# Interface mutations in a minibinder designed against an NYN domain-containing protein

Target, an NYN domain-containing protein: MDIKNQKIALLVDGDNAQAKLIDLILEEASKYGKVTIRRVYGDWTTQHMNHWKSLLNEMAFNPIQKFSYTTGKNSTDSALIIDAMDILHDNLVDGFCIVSSDSDYTGLAKRIREDGIFVMGIGEQKTPNAFVKSCEIFTYVENLEPKAEMPAKKEAEKKQVEKAPINIKLINKAYDMSINESNEAYISTLGINLRKLDPSFDVRTYGCKTLTQFFSKLRNFVVVDNVVNGLNNPLVKKK

Starting binder: SPRAVREFRKQVQEGFMDLSDRIFSPDPAEREQALDELERRIDEAAAPDEGDPAMRRAKEQALRMVEELRRRLQ

In silico complex, binder last:
Amino acid sequence: MDIKNQKIALLVDGDNAQAKLIDLILEEASKYGKVTIRRVYGDWTTQHMNHWKSLLNEMAFNPIQKFSYTTGKNSTDSALIIDAMDILHDNLVDGFCIVSSDSDYTGLAKRIREDGIFVMGIGEQKTPNAFVKSCEIFTYVENLEPKAEMPAKKEAEKKQVEKAPINIKLINKAYDMSINESNEAYISTLGINLRKLDPSFDVRTYGCKTLTQFFSKLRNFVVVDNVVNGLNNPLVKKK
Amino acid sequence: SPRAVREFRKQVQEGFMDLSDRIFSPDPAEREQALDELERRIDEAAAPDEGDPAMRRAKEQALRMVEELRRRLQ
């Protein structure tokens, strides 16, 4: 089965996601398959959900109403969880993308993973680690948002503010897991192992577009081209 | 019964999804017609089990959603 034919359910918690980012969120989820189910969960009677109304038609999203099942307490809304379990049980998709910055979906992600089904998350950097670690891949919305765009390239380079320090311990551990008998690691294997160690690892955090670009910036590593049949599968080795 | 209420809520969600393009239409007449249709589907879905207090509560909850949407989308 071609990976591009994998079916993905995109389930968006409208109380914990930004409507203005939905096109970028859909684009991110689409990297992992065809997004065949697109649902936004919330209380559609509230003003908060007004931001979502025009996007439902434009982006072919379906609304799901969150109800409170008990009077005035325990307002935990399980609509997304119940719907996801129905989708999982009916074998409608090959994977899930859960959009929330809340830990309420940690158990859902674990349950999906126990069935061997792909599960990813998208949320803000404040998302509790329990949910992040329950997903195979977790993308922070901060890596999707357009930066305040400025055309100044030369002046801005000098004043570029560094955001996140590189976690060298994580990088070295992923490298050690990935090396072959020649003490070289394929970029593809490094990507897999980085995500195993930290589902939220994302080269965009460091201003990079590819893992090759990321490793090329690291002083302790060398990237070596490895072209086979016109396809480059680069190797990385420690200096 | 818990199973009957779960099935009712599933039908309400299916109706809401089916009608959402019309419920959120810029045309007020289209919105009202869609909300009327959703209300009819709620009534039909609840009818077999209306003797069950849990079903009556679930139905009331769903009808409150329709009424609030009607008010807010004016």
């Amino acid at each position: 089965m071609d990976i591009k034919n994998q079916k993905i359910a995109l389930l968006v918690d409208g109380d914990n996601a930004q409507a203005k980012l939905i096109d970028l969120i859909l684009e991110e989820a689409s990297k992992y398959g065809k997004v065949t189910i697109r649902r936004v969960y919330g209380d559609w009677t509230t003003q908060h959900m007004n931001h979502w109304k025009s996007l439902l038609n434009e982006m072919a999203f379906n609304p799901i109403q969150k109800f409170s099942y008990t009077t005035g307490k325990n307002s935990t809304d399980s609509a997304l969880i119940i719907d996801a379990m129905d989708i999982l049980h009916d074998n409608l998709v090959d994977g899930f993308c859960i959009v929330s910055s809340d830990s309420d979906y940690t158990g859902l992600a674990k349950r999906i993973r126990e069935d061997g089904i792909f599960v990813m998350g998208i949320g803000e950097q404040k998302t509790p680690n329990a949910f992040v670690k329950s997903c195979e891949i977790f993308t922070y919305v901060e890596n999707l948002e357009p930066k305040a765009e400025m055309p100044a390239k030369k002046e801005a380079e000098k004043k570029q503010v560094e955001k996140a320090p590189i976690n060298i311990k994580l990088i070295n551990k992923a490298y050690d897991m990935s090396i072959n008998e020649s003490n070289e690691a394929y970029i593809s294997t490094l990507g897999i192992n980085l995500r195993k160690l930290d589902p939220s690892f994302d080269v965009r955090t460091y201003g990079c577009k590819t893992l090759t670009q990321f490793f090329s910036k690291l002083r302790n590593f060398v990237v070596v081209d490895n072209v086979v049949n016109g396809l480059n599968n680069p190797l990385v080795k420690k200096k | 019964s818990p199973r009957a209420v779960r099935e009712f809520r599933k039908q309400v969600q299916e109706g809401f999804m089916d009608l959402s393009d019309r419920i959120f239409s810029p045309d007020p007449a289209e919105r009202e017609q869609a909300l009327d249709e959703l209300e009819r589907r709620i009534d039909e879905a609840a009818a077999p089990d209306e003797g069950d207090p849990a079903m009556r509560r679930a139905k009331e909850q769903a009808l409150r959603m329709v009424e609030e949407l009607r008010r807010r989308l004016q």

All structures and binding outcomes described here are computed predictions, not measurements.

## 1. M17Q and R72L

In the starting design, which is the initial running best, M17 on binder helix 1 packs against target R39, N62 and I64, and R72 on helix 3 hydrogen-bonds to the backbone of target T45. Together, M17Q and R72L are expected to weaken binding and are not kept.

Q17 hydrogen-bonds to target N62 and touches P63 and I64, but loses R39. L72 rests on target T45 and Q47 without the backbone bond, while binder E68 gains a hydrogen bond to T45. Either loss could be responsible.

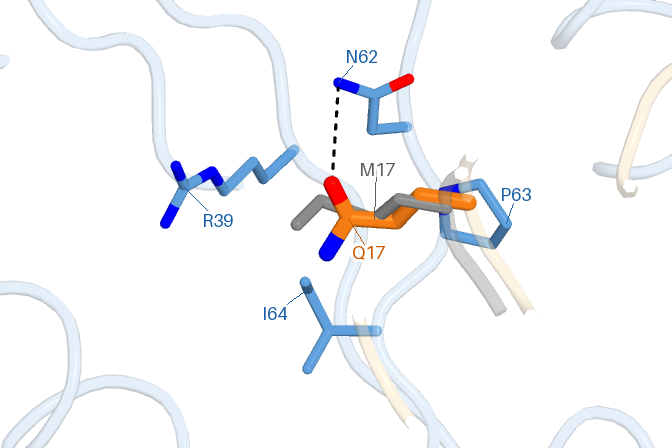
M17Q near target R39, N62, P63 and I64, with the old side chain in gray, the new one in orange and target residues in blue. Here and below, any dashes link polar atoms that lie close in one sampled model; the description keeps to bonds found in a majority of the models.

## 2. F24Y and L69V

F24Y adds a hydroxyl to a helix 1 ring lying against target W44, K53 and L56, and L69V shortens a helix 3 side chain touching target T45. The pair pushes predicted binding downward and is discarded.

The binder adopts a different pose, with Y24 against target M85, D86 and H89, hydrogen-bonded to D86, and V69 against target I82. These contacts replace the original ones, and the move cannot be assigned to either mutation.

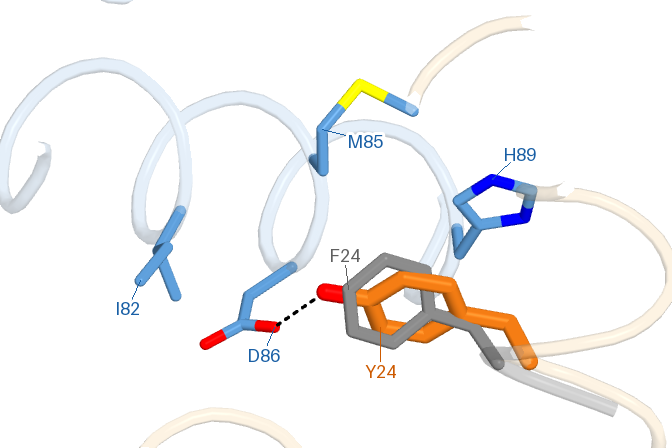
F24Y among target I82, M85, D86 and H89, with the old binder superimposed on the new pose.

## 3. Q13S

Q13, on binder helix 1, packs against target I64 and hydrogen-bonds to the backbone of target Q65. The Q13S variant's modelled grip is far looser than before, and the running best stands.

No reliable binding arrangement emerges. Serine can form hydrogen bonds, but may be too short to reach the backbone of this target strand.

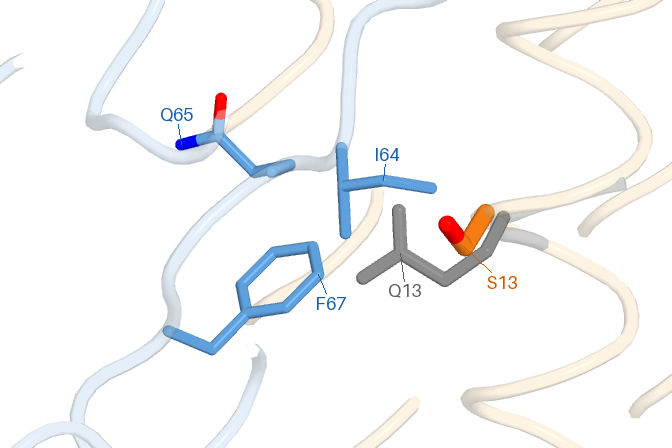
Q13S overlaid on the earlier pose, beside target I64, Q65 and F67.

## 4. F16R and D21R

Both mutations lie on helix 1, where F16 rests on target W44, P63 and Q65 and D21 only grazes target N57. Grafting F16R and D21R onto the running best greatly loosens its predicted grip, so neither is retained.

The variant cannot be placed with confidence. Putting a charge against tryptophan and proline in place of a hydrophobic group is a plausible cost, although D21R may also contribute.

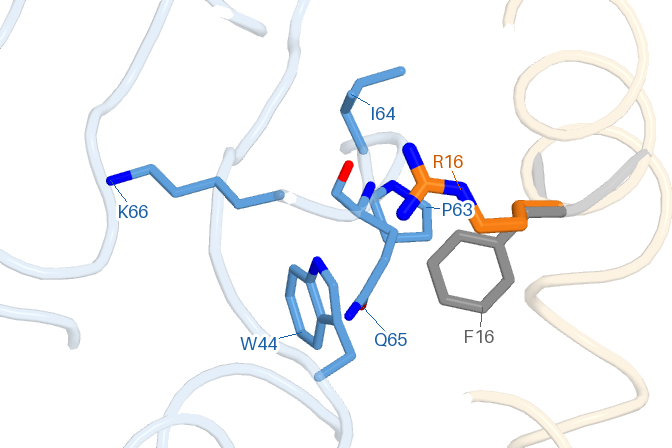
F16R overlaid on the earlier pose, near target W44, P63, I64, Q65 and K66.

## 5. Q13M

Q13M replaces the glutamine beside target I64 and Q65 with a nonpolar side chain of similar length. Taken on its own, it appears strongly to disfavor binding in the prediction, and is dropped.

The binder's position becomes uncertain. Methionine could plausibly cover I64, but lacks an amide to pair with the Q65 backbone, which suggests that length alone is insufficient.

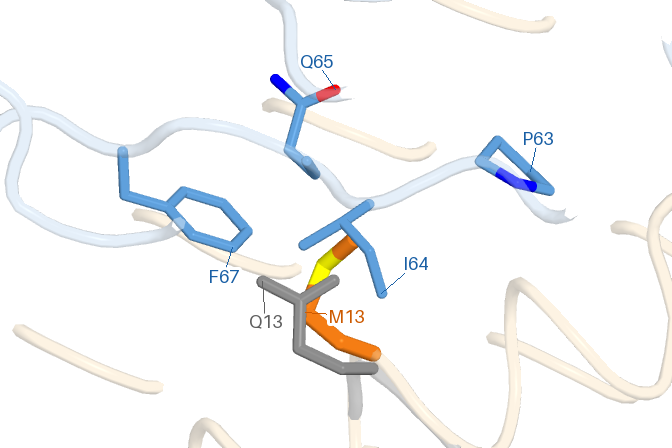
Q13M superimposed on the earlier pose, with target P63, I64, Q65 and F67.

## 6. Q13Y

Q13Y puts an aromatic ring where glutamine meets target I64 and the Q65 backbone. The expectation is that it weakens binding severely, and the starting design remains the running best.

Again there is no dependable pose. Tyrosine carries its hydroxyl at the far end of a rigid ring, probably poorly placed for a backbone so close at hand.

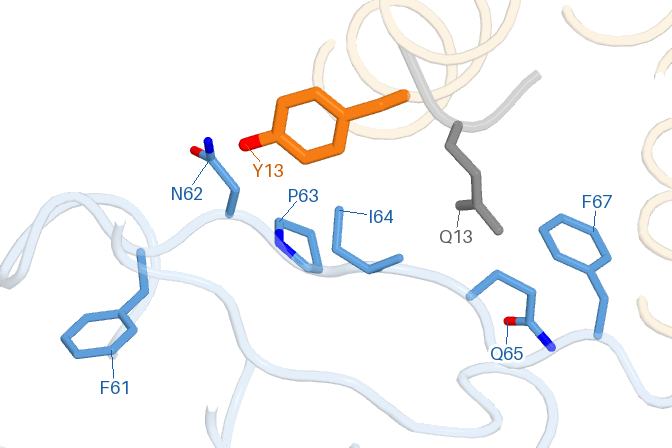
Q13Y with target F61, N62, P63, I64, Q65 and F67.

## 7. M17W

M17W exchanges the flexible methionine lying across target R39, N62 and I64 for tryptophan. This drives computed binding sharply downward and is not carried forward.

The complex is too uncertain for contacts to be assigned. A broad, rigid indole may be unable to follow a surface to which methionine can mold itself.

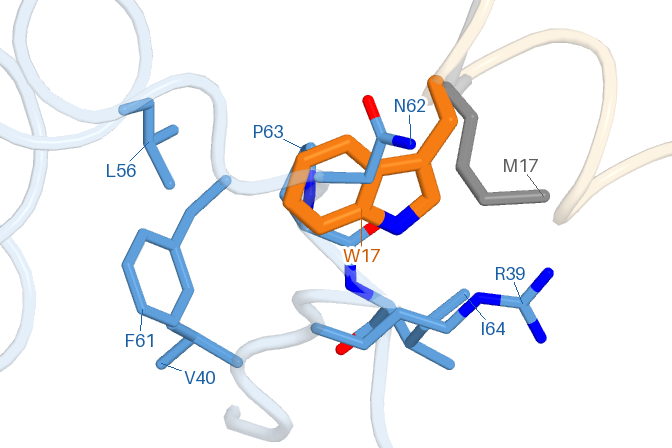
M17W laid over the earlier pose, near target R39, L56, N62, P63 and I64.

## 8. Q13H

Q13H offers an imidazole in place of the amide next to target I64 and Q65. The variant's predicted hold on the target is much looser than that of the running best, which is retained.

No well-defined complex results. Histidine can both donate and accept hydrogen bonds, so its failure suggests that the shape of the polar group matters too.

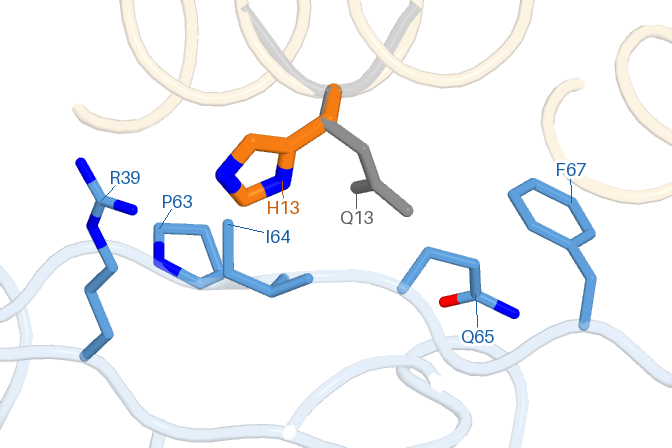
Q13H laid over the earlier pose, beside target R39, P63, I64, Q65 and F67.

## 9. M17N

M17N shortens the side chain that spans target R39, N62 and I64 and makes it polar. Introducing it into the running best is predicted to loosen the grip considerably, and methionine stays.

The binder finds no convincing placement. Asparagine probably offers too little reach and nonpolar surface to cover I64 and the aliphatic stem of R39.

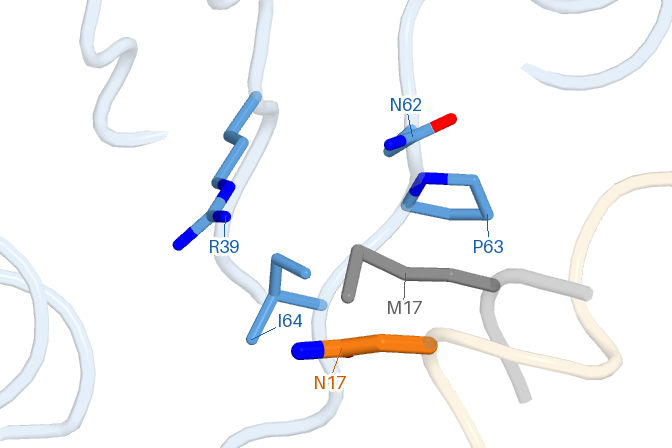
M17N alongside target R39, N62, P63 and I64.

## 10. R6L and M17S

R6L removes the helix 1 arginine that forms a salt bridge with target D86, and M17S trims the methionine covering target R39, N62 and I64. Taken together, they appear strongly to disfavor modelled binding, and both are rejected.

No trustworthy pose is obtained. The earlier results at position 17 suggest that serine alone could account for this, so the value of the salt bridge remains unresolved.

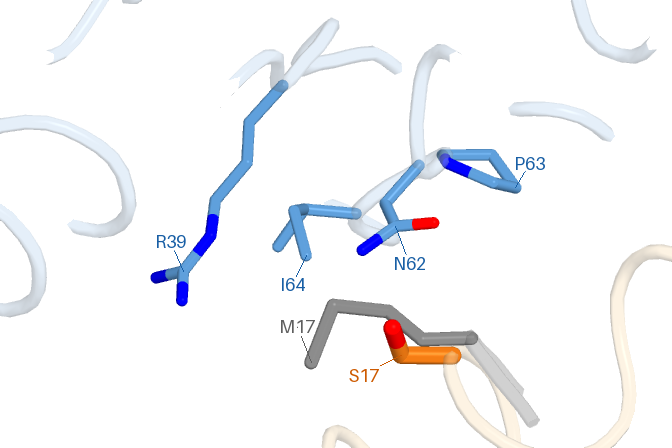
M17S alongside target R39, N62, P63 and I64.

## 11. R72H

R72H changes the helix 3 arginine that hydrogen-bonds to the backbone of target T45. It is expected to strengthen binding, and this design becomes the running best.

H72 packs against target T45, T46 and Q47 and hydrogen-bonds to N50 and K53 on the adjacent target helix. The compact ring seems to suit this polar junction of loop and helix by combining packing with hydrogen bonding, whereas the leucine in design 1 offered only packing.

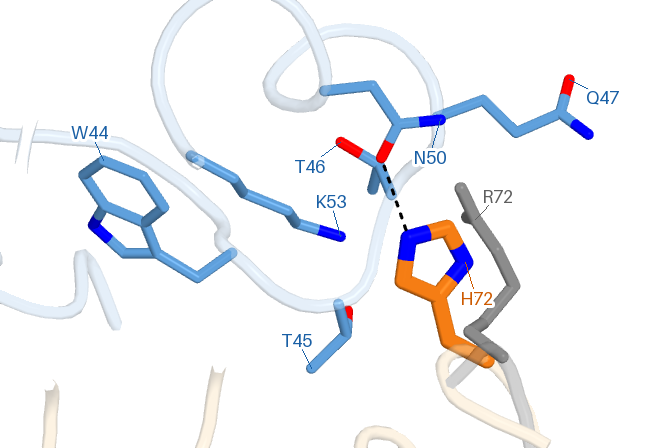
R72H among target W44, T45, T46, Q47, N50 and K53.

## 12. R9F and M65F

Binder R9, on helix 1, touches target Y69 in the starting design but has no persistent partner in the running best. M65, on helix 3, lies against target Q65 and F67. R9F and M65F together push predicted binding upward and join R72H in the running best.

F9 packs against target F67 and Y69, while F65 keeps the methionine's partners and adds target T45. Binder V12 and Q13 now also touch F67. Enclosing this target ring from both helices probably buries more hydrophobic surface, although the credit cannot be divided between the mutations.

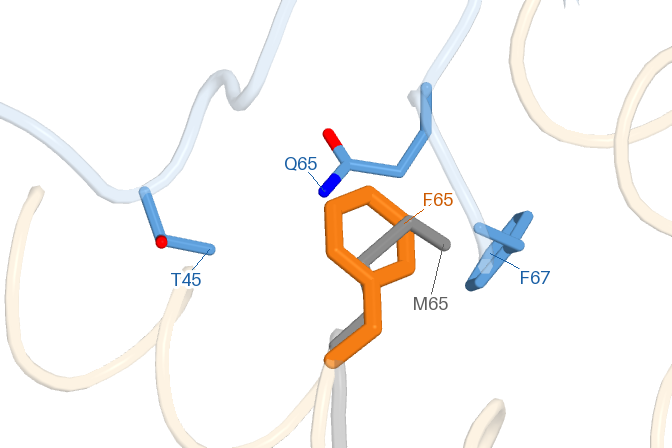
M65F next to target T45, Q65 and F67.

## 13. Q13N

Q13N removes one methylene from the glutamine, which now touches target I64 and F67 and still bonds to the Q65 backbone. The variant's computed grip is tighter than before, and it becomes the running best.

N13 keeps the same partners and the hydrogen bond. Elsewhere, binder R6 gains contact with target I82, and binder F24 loses target W44. These contacts do not clearly explain the gain. Asparagine does preserve the amide missing from serine, methionine, tyrosine and histidine, though those were tested in the starting design.

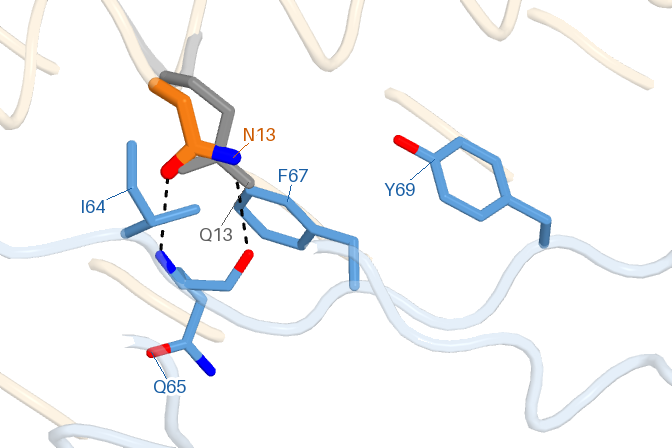
Q13N beside target I64, Q65, F67 and Y69.

## 14. F16L

F16L substitutes an aliphatic side chain for the ring resting on target W44, P63 and Q65. Grafting it onto the running best leaves the predicted grip about the same, and it is not adopted.

L16 keeps target P63 and Q65 and exchanges W44 for I64. Binder F24 regains target W44, and binder L73 packs against target K53, perhaps compensating. Read alongside design 4, this suggests that hydrophobicity matters more here than aromaticity.

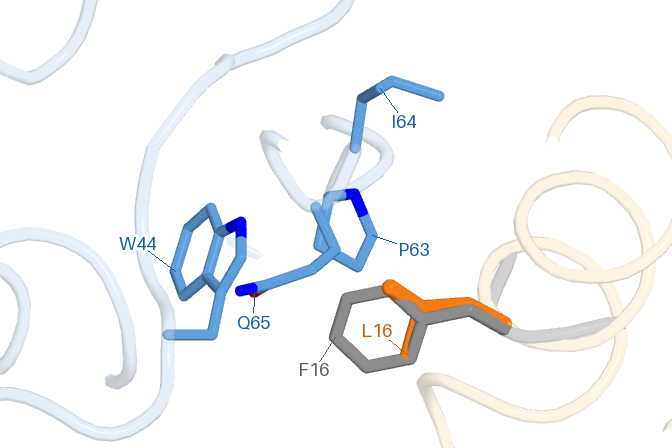
F16L near target W44, P63, I64 and Q65.

## 15. F9Y and F65Y

F9Y and F65Y add hydroxyls to the rings touching target F67 and Y69, and target T45, Q65 and F67, respectively. As a pair, they appear to disfavor binding in the prediction, so the phenylalanines stay.

Both tyrosines keep those partners, Y65 adds a hydrogen bond to target Q65, and binder F24 regains target W44. The contacts therefore do not account for the decline. One possibility is that partly burying a hydroxyl costs more than the new bond repays.

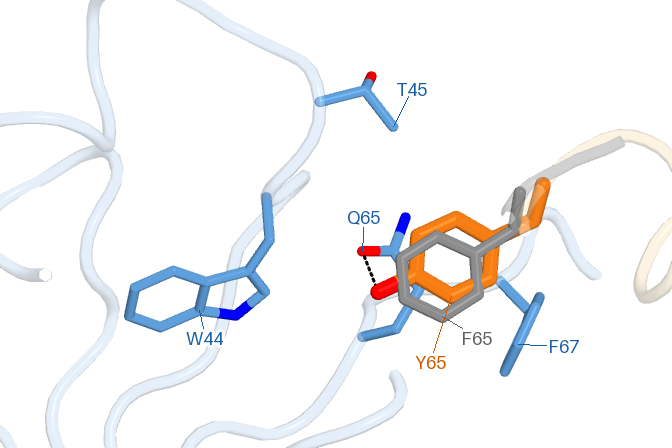
F65Y with target W44, T45, Q65 and F67.

## 16. M17Y

M17Y places tyrosine where methionine lies across target R39, N62 and I64. The expected effect is weaker binding, and the running best is unchanged.

Y17 touches and hydrogen-bonds to target N62 but loses R39 and I64. As with glutamine in design 1, a bond to N62 seems a poor substitute for methionine's flexible, nonpolar coverage.

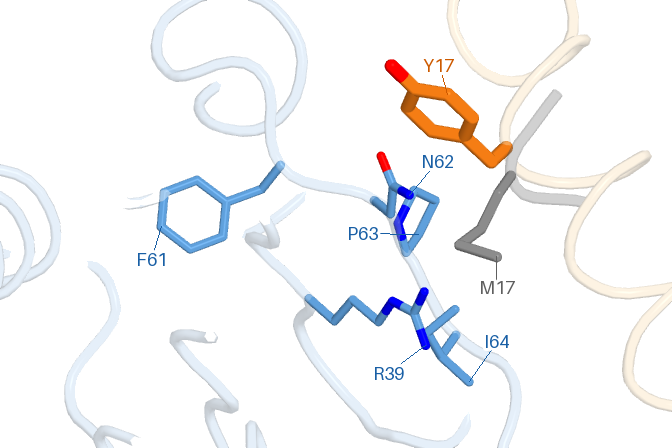
M17Y near target R39, F61, N62, P63 and I64.

## 17. L73K

L73K introduces a positive charge near the end of helix 3, where leucine only brushes target K53. It moves predicted binding essentially nowhere and is not kept.

K73 makes no lasting contact with the target, while binder F24 again touches target W44. The lysine probably stays in solvent, so little is lost or gained.

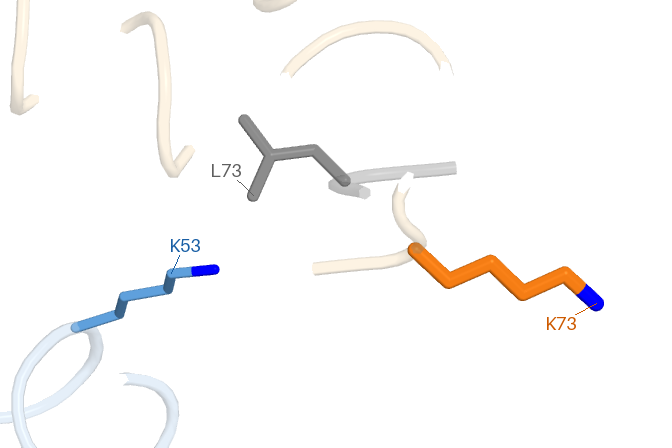
L73K beside target K53.

## What the target asks of a binder

The best design overall is design 13, which carries R9F, Q13N, M65F and R72H and is predicted to bind far better than the start, with a confidently modelled interface.

Final binder: SPRAVREFFKQVNEGFMDLSDRIFSPDPAEREQALDELERRIDEAAAPDEGDPAMRRAKEQALRFVEELRRHLQ

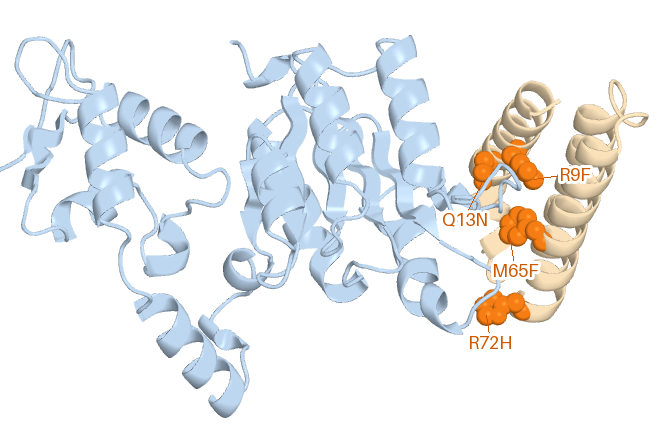
The final complex, with the target in pale blue, the binder in pale orange and side chains that differ from the start as orange spheres.

The predictions favor a binder anchored on the target strand from N62 to Q65. Binder position 13 calls for an amide able to bond to the Q65 backbone, with asparagine preferred. Position 17 favors methionine across target R39, N62 and I64, since every design replacing it fares worse. Position 16 appears to need a hydrophobic side chain against target P63, either phenylalanine or leucine.

Around target F67, the predictions favor phenylalanines at binder positions 9 and 65, tested only as a pair and supported by binder V12 and Q61. At position 72 they favor histidine, which in the final complex packs against target T45 and T46 and hydrogen-bonds to N50. Binder F24 covers target K53 and L56, while position 73 tolerates lysine as well as leucine.

The predictions argue against losing the amide at position 13, against short polar or bulky aromatic residues at 17, and against paired tyrosines at 9 and 65. Arginine at 16 and tyrosine at 24 are suspect, though neither was tested alone. Several less favored designs gain a hydrogen bond, so a new bond is not in itself a sign of better predicted binding.